The target is a sarcosine oxidase subunit gamma family protein from Pseudomonadota, possibly just one domain of it, and the starting design is a 71-residue minibinder.

Target sequence: MRDLTAARSPPLIVASAAVRALPPATRYVLRGDPKVRSAAQAALGFPVPEVPCRAGGGGERAALWLGPDEWLLIAPARLASALPAMLNRALDELPHSLVDVSHRQTALAVSGPEAATLLAAGCPLDLDTSAFPVGMCTRTLLAKAEIVLWRTGSLEFRIEVWRSFAAYVSQFLAEAARGII

Starting binder: MEITVELPEDSEISEEDIKEIVRAVLEELEKSGGLNVPELMVIRLNGKRYFVEVQGSDDPDKILVKIRELR

In silico complex, binder last:
């Protein structure tokens, strides 16, 4: 019997692609004007982007620009009470909406050197890093599903999707992985 | 952690490749911190491509790793 603990793979043995369901998260859609954006940014302690199609973040938290007055806020599930409480206090005197979508959406991570190739099987966007750099996010399609796509690292994407389409997206990616990469 | 590896009945995947694939799976699981959902990987190793599915169970210390070679 060979000793598996004595043999380390070379660093070049990396999964060409991996798809992983992500754990539950706190998710809010924030809508408001530039004063709302600025107050939310101050309260969160990380950027809430002004630049279209960009994400800001700090640690496990993020704000994804989805439109001129709309951001998807993502945080760990443990912040389900703290996040809205902090934002409600910071935004109390400002016209805004803050809608809990935590349970309506779920997420997948797609990673590896072939992640963009895998996604390209169903996504109409040019996913080359020059066209879709790290930190870019946007609404798009993956086959028939509407998604939010976010490049979180050079070889990593996050898909936000409605729970009703999660199984479809997972199965689409599995079939694409078998046939394309 | 108890890992069961499932192979197609007529597969000829080497023990060396199986070891490397299992190691890659464990590294990905450590990164995720989450073990209760199906995951898949495509691994290129020794000029071959492997499709790998990881399935959890009710027992958090047990996972099933299905490996098959892609053509």

The binder lays its second strand alongside a target strand, with backbone hydrogen bonds from its L40 to the target's V19 and from its V42 to S16 and A17. Beside this pairing, the binder's F51 rests against A177 and R178 on a target helix, while its R44 forms a salt bridge with the target's E114.

All structures and outcomes here are computed, not measured, so real binding may differ. Each round edits the best design so far, called the reference. Edited positions always belong to the binder.

## Round 1: V37→I

Before V37→I goes on the order sheet, does it hurt binding? Prediction: no, it helps a great deal.

In the loop leading into the second strand, valine touches the target's A21. Isoleucine, one carbon larger, meets A166 on the target helix instead, and the pose shifts. The binder's K31 and G33 gain hydrogen bonds to the target's R20 and A21, so the benefit may come from reseating this whole region. I37 enters the reference.

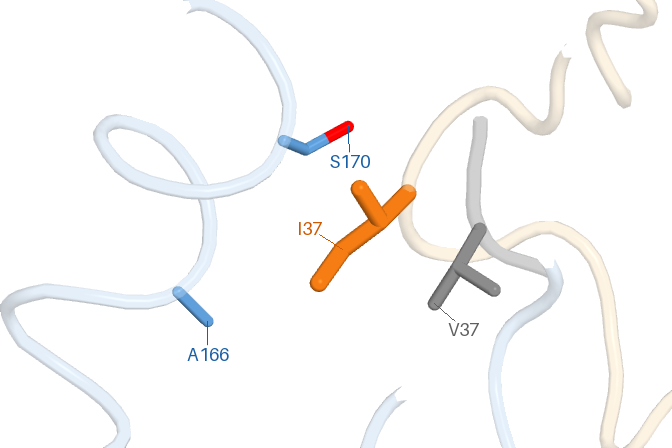
V37→I near target A166 and S170, with the old binder laid onto the new pose; the old side chain is gray, the new one orange and target residues blue. Here and below, any dashes link polar atoms that lie close in one sampled model; a bond that most other predictions lack is treated as absent in the text.

## Round 2: R44→K

How does R44→K alter the interaction? Prediction: it leaves it about the same.

In the current pose, this second-strand arginine makes a backbone hydrogen bond with the target's V14. Lysine instead lies against S16 and forms a salt bridge with E114. It keeps the positive charge, and the exchange of contacts seems to even out. The reference keeps R44.

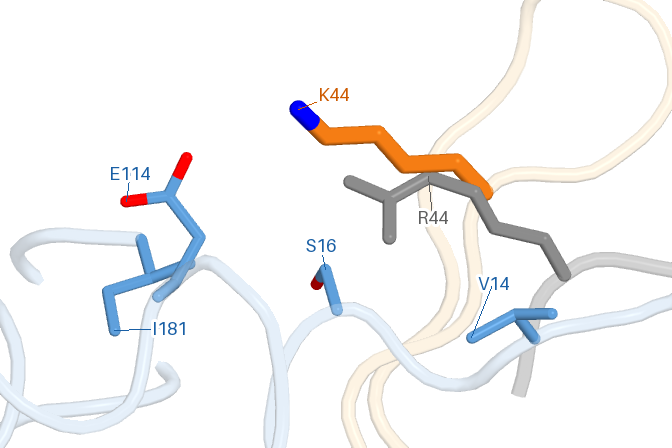
R44→K with target V14, S16, E114 and I181.

## Round 3: E39→L and L64→E

Do E39→L and L64→E leave binding intact? Prediction: yes, and they improve it.

On the second strand, leucine keeps glutamate's contact with the target's R20 but cannot make its hydrogen bond to the A21 backbone. Leucine may suit the hydrocarbon stem of that arginine. Position 64, on the fourth strand, has no lasting target contact either way.

The binder's E28, S32 and N36 gain contacts with A18, R20 and A21, while the K31 and G33 hydrogen bonds and I37's contact with A166 disappear. Neither edit can take sole credit, and both carry forward.

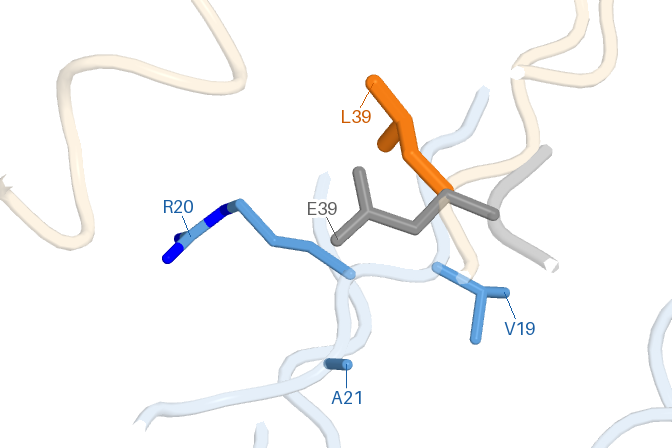
E39→L with target V19, R20 and A21.

## Round 4: E20→S and F51→W

Do E20→S and F51→W compromise binding? Prediction: yes, severely.

On the binder's first helix, serine settles against the target's I13, which glutamate only grazes. On the third strand, tryptophan meets the same target residues as phenylalanine: A174, A177 and R178. The larger ring might fit poorly, or serine might weaken the helix, but the contacts do not explain the drop. Both edits are discarded.

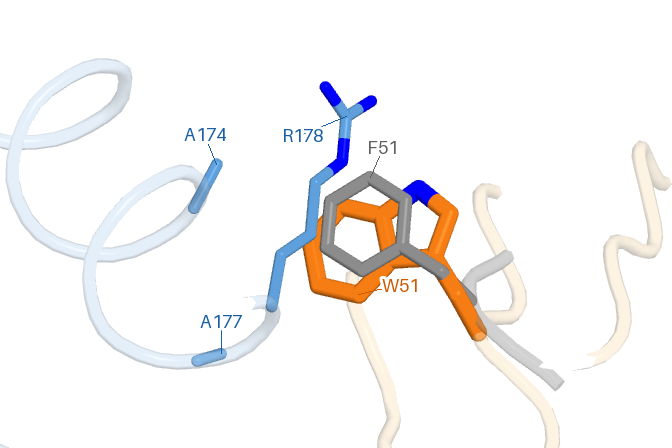
F51→W with target A174, A177 and R178.

## Round 5: M41→L

Would ordering M41→L cost any binding? Prediction: yes, binding suffers badly.

Both side chains reach from the second strand to the target's A18. With leucine, the binder's E20 gains a contact with I13, but E28 leaves A18, and K31 and S32 lose contacts with R20. Flexible methionine may let the first helix settle in a way that branched leucine does not. M41 stays.

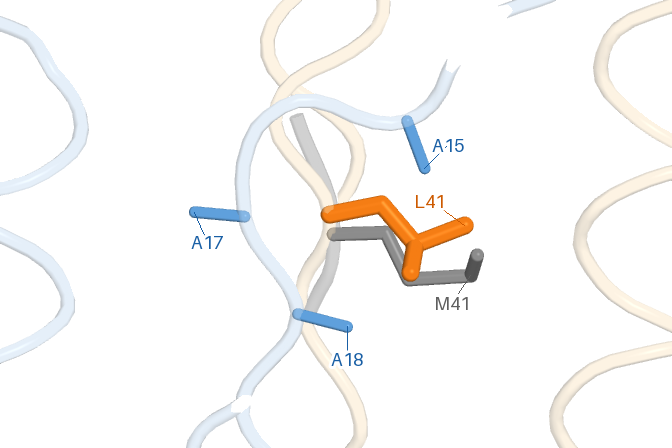
M41→L with target A15, A17 and A18.

## Round 6: L39→Y and R49→I

What do L39→Y and R49→I do to the interaction? Prediction: they greatly diminish it.

In the reference, L39 lies against the target's R20, and R49, on the third strand, hydrogen bonds to the backbone of I181. Tyrosine adds bulk, and isoleucine cannot donate that side-chain bond. The variant has no reliably modelled placement, so its contacts cannot tell us which edit matters. Neither is kept.

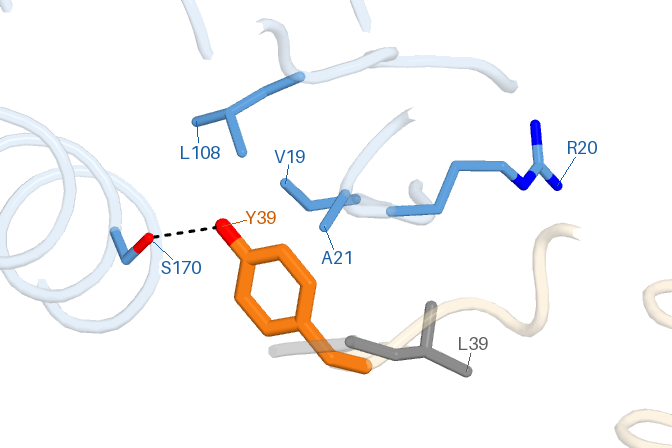
L39→Y with target V19, R20, A21, L108 and S170.

## Round 7: N36→D

Does binding survive N36→D? Prediction: yes, and it improves greatly.

This loop asparagine touches the target's A21 and P23, whereas aspartate has no persistent partner. Around it, the binder's K31 and G33 recover their hydrogen bonds to R20 and A21, and I37 reaches the target's L108. Hydrogen bonds from the binder's S32 and P38 are lost. Aspartate probably acts indirectly, by favoring another loop shape. D36 joins the reference.

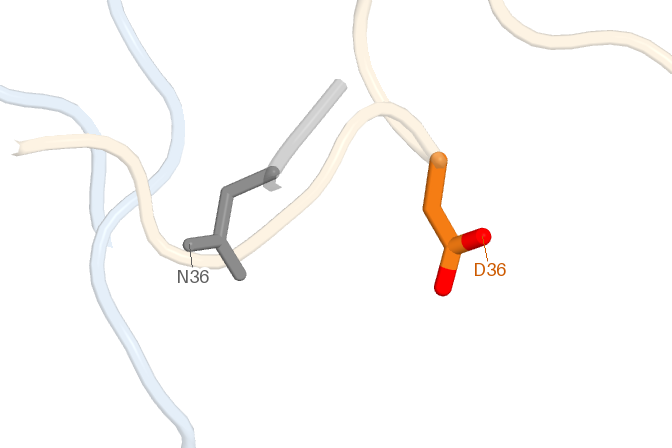
N36→D with the old binder laid onto the new pose and no target residue near enough to draw.

## Round 8: S32→D and L70→M

Is binding compromised by S32→D and L70→M? Prediction: yes, heavily.

Just after the first helix, S32 only brushes the target's R20 and A21. Aspartate forms a salt bridge with R20 and touches P23. Near the binder's C-terminus, methionine firms up leucine's faint contact with R178.

However, the K31 and G33 hydrogen bonds vanish, and the binder's P38 pairs with A21 again. Undoing the loop arrangement may outweigh the new salt bridge, though the two edits cannot be separated. The reference stands.

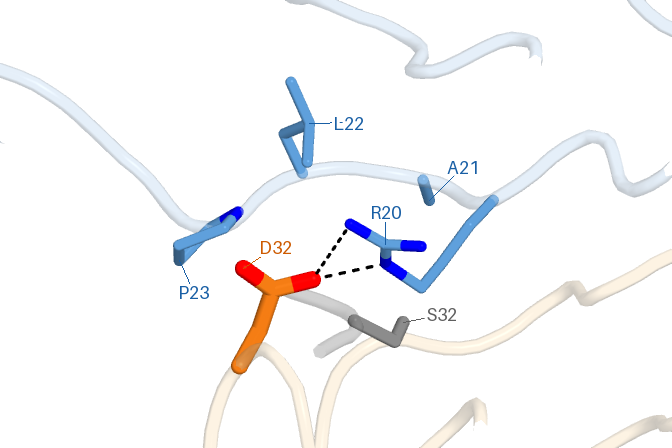
S32→D with target R20, A21, L22 and P23, the old binder laid onto the new pose.

## Round 9: L39→I and R44→M

Before we order L39→I and R44→M, do they hurt binding? Prediction: no, they are essentially neutral.

Isoleucine takes over leucine's contact with the target's R20. Methionine loses both arginine's backbone bond with V14 and the salt bridge to E114 that it makes in this reference. Nonpolar contacts shuffle elsewhere, and the salt bridge appears dispensable. The edits are not adopted.

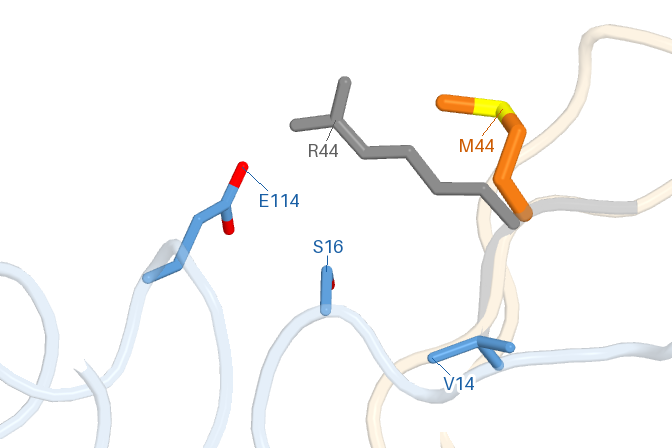
R44→M with target V14, S16 and E114.

## Round 10: E20→F and R68→Q

How do E20→F and R68→Q change the interaction? Prediction: they weaken it.

Phenylalanine reaches from the first helix to the target's P11 and I13, where glutamate has only a glancing contact. Meanwhile the binder's I43 and L45 lose I13, as though the ring displaces them. On the fourth strand, glutamine removes a positive charge near the target's R178, which should relieve repulsion. That makes F20 the likelier cause, without proving it. Both are dropped.

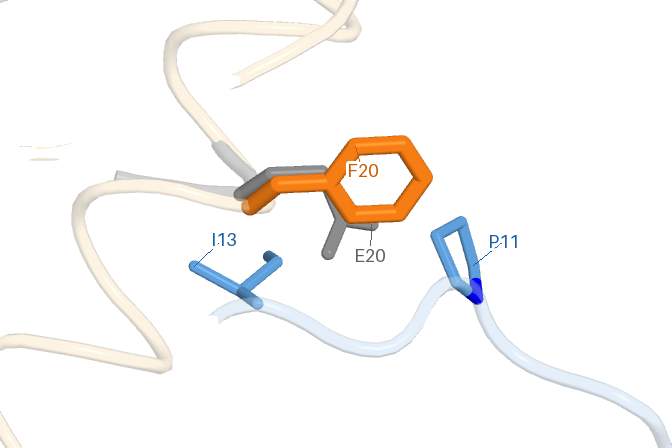
E20→F with target P11 and I13.

## Round 11: L39→I

Does L39→I alone leave binding intact? Prediction: yes, essentially untouched.

Leucine rests against the target's R20, while isoleucine only skims V19 and R20 this time. Either aliphatic shape seems acceptable, which also suggests that round 9 hides no large cancellation between its edits. L39 remains.

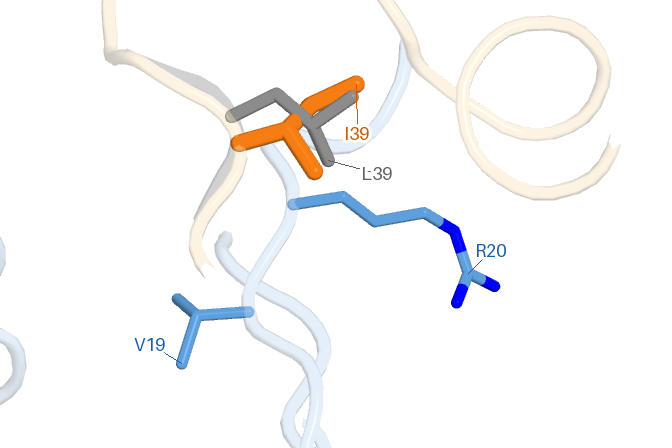
L39→I with target V19 and R20.

## Round 12: L45→F

Does L45→F compromise binding? Prediction: yes, by a wide margin.

This second-strand leucine touches the target's I13. Phenylalanine keeps that contact and adds P11, which the binder's N46 also reaches. Farther along the strand, the binder's L40 loses the target's L173. The ring may lever the strand away from its best fit, trading a central contact for peripheral ones. The reference keeps L45.

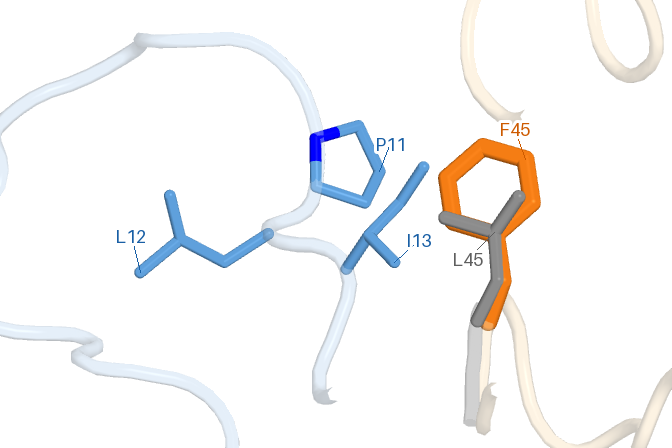
L45→F with target P11, L12 and I13.

## Round 13: G33→A

Would G33→A hurt binding if we ordered it? Prediction: no, it makes little difference.

Alanine preserves this loop glycine's backbone hydrogen bond with the target's A21, and adds contacts with L22 and P23. There appears to be room for a methyl group, but little reward for it. G33 stays.

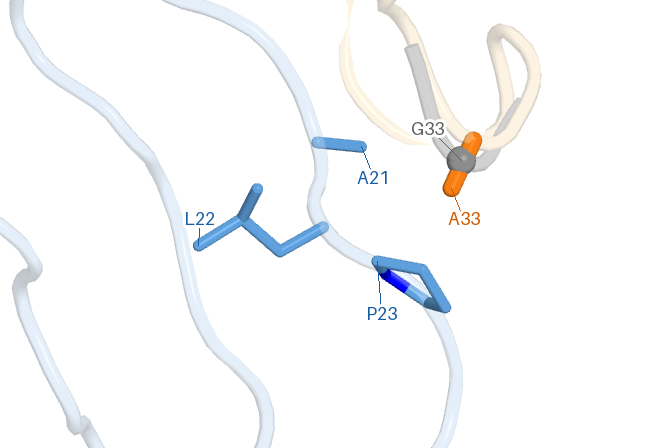
G33→A with target A21, L22 and P23.

## Round 14: L40→H and R44→Y

What effect do L40→H and R44→Y have on the interaction? Prediction: it is diminished.

Histidine keeps leucine's backbone bond with the target's V19 and its contacts with V19, L173 and A174, adding hydrogen bonds to the backbone at S170 and A174. Tyrosine exchanges arginine's links to V14 and E114 for a contact with S16.

Position 44 has tolerated other edits, so a polar ring in L40's greasy site is the stronger suspect, although tyrosine could contribute. Neither carries forward.

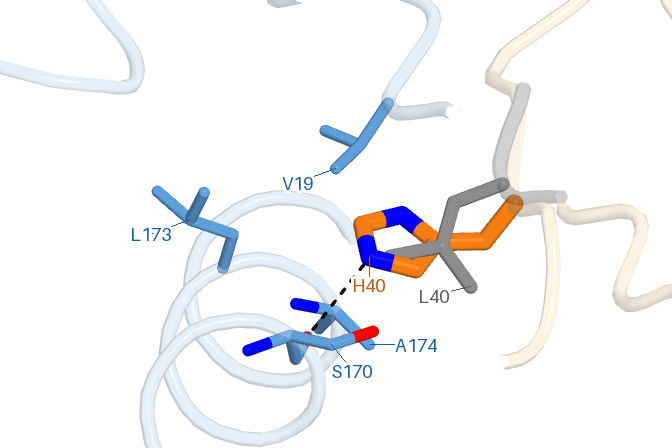
L40→H with target V19, S170, L173 and A174.

## Round 15: F51→R

Does F51→R leave binding intact? Prediction: no, it impairs it.

Phenylalanine covers the target's A174, A177 and R178. Arginine hydrogen bonds to the A174 backbone and still touches R178, but gives up A177. The binder's L40 and V42 also lose L173 and A177. The ring seems to hold together a nonpolar cluster that a flexible, charged side chain cannot. F51 is retained.

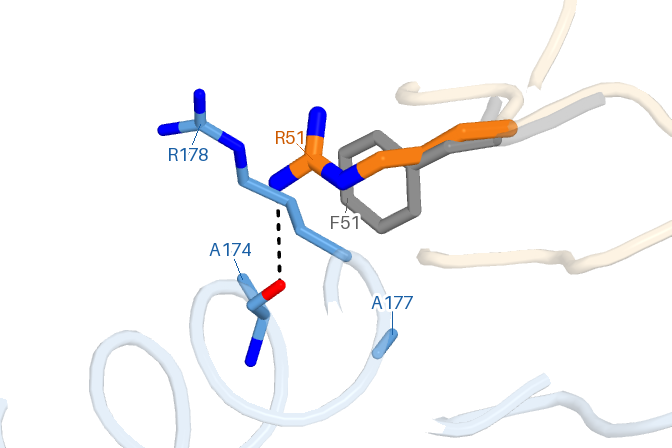
F51→R with target A174, A177 and R178.

## Round 16: R49→E

Is binding compromised by R49→E? Prediction: no, it holds about steady.

Arginine lies against the target's I181 and hydrogen bonds to its backbone. Glutamate reverses the charge and scarcely reaches that residue, so these contacts seem to matter little. This points toward Y39 in round 6, although I49 is never tested alone. The reference is unchanged.

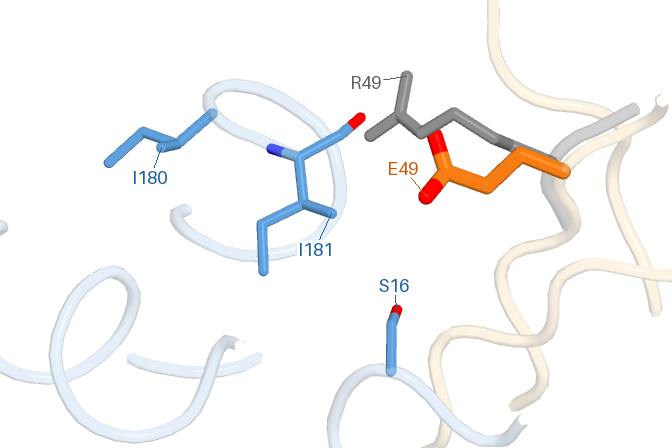
R49→E with target S16, I180 and I181.

## Round 17: S32→E and L70→D

Before S32→E and L70→D go on order, do they hurt binding? Prediction: yes, binding suffers greatly.

Both loop residues make only faint contacts in the reference, S32 with the target's R20 and A21, and L70 with A177, R178 and I181. Acids near those arginines look attractive, yet the variant has no dependable pose to explain the result. Round 8 also pairs an acid at 32 with an edit at 70, so either position could be responsible. Both edits are set aside.

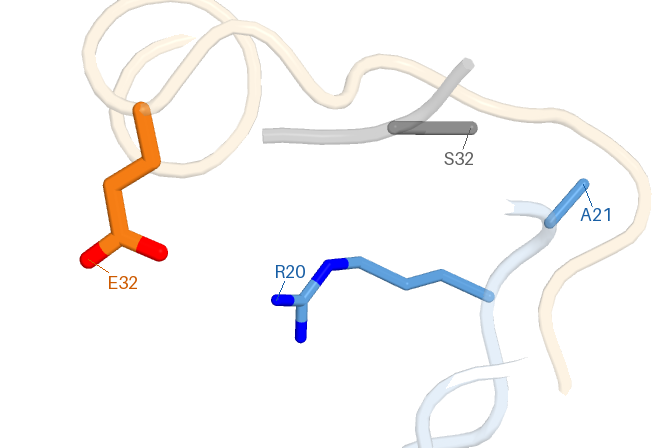
S32→E with target R20 and A21, the variant laid onto the earlier design's pose.

## The resulting design

The best design overall comes from round 7 and carries N36→D, V37→I, E39→L and L64→E. It is predicted to bind far better than the start, with a confidently modelled interface.

Final binder: MEITVELPEDSEISEEDIKEIVRAVLEELEKSGGLDIPLLMVIRLNGKRYFVEVQGSDDPDKIEVKIRELR

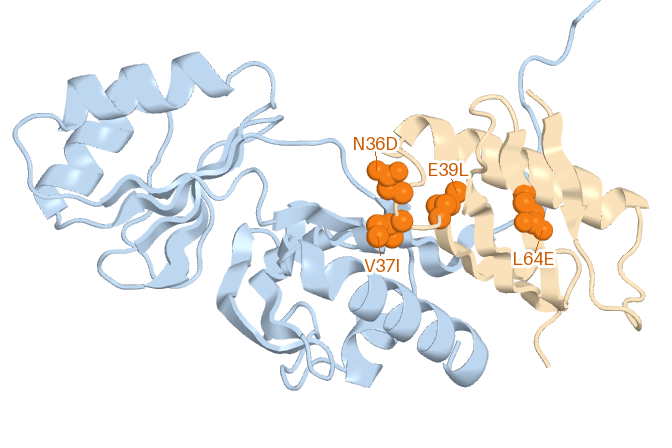
The whole final complex, with the target pale blue, the binder pale orange and side chains that differ from the start as orange spheres.

## What this target wants

The predictions favor a binder strand paired with the target's V14 to V19 stretch, through the backbones of L40, V42 and R44. Nonpolar side chains support it: the binder's L40, V42 and F51 against the target helix, and I43 and L45 against I13. Methionine is preferred to leucine at 41.

In the preceding loop, they favor aspartate at 36 and isoleucine at 37, with I37 reaching the target's L108 and A166, and K31 and G33 hydrogen bonding to R20 and A21. Binder position 39 accepts leucine or isoleucine, 33 accepts glycine or alanine, and neither 44 nor 49 appears to need its positive charge.

The predictions argue against phenylalanine at 45 and arginine at 51. With less certainty, since these come in paired edits, they discourage acids at 32, tyrosine at 39, histidine at 40, tryptophan at 51 and replacing the binder's E20. Extra contacts repeatedly fail to improve predicted binding, especially when they come at the expense of the existing fit.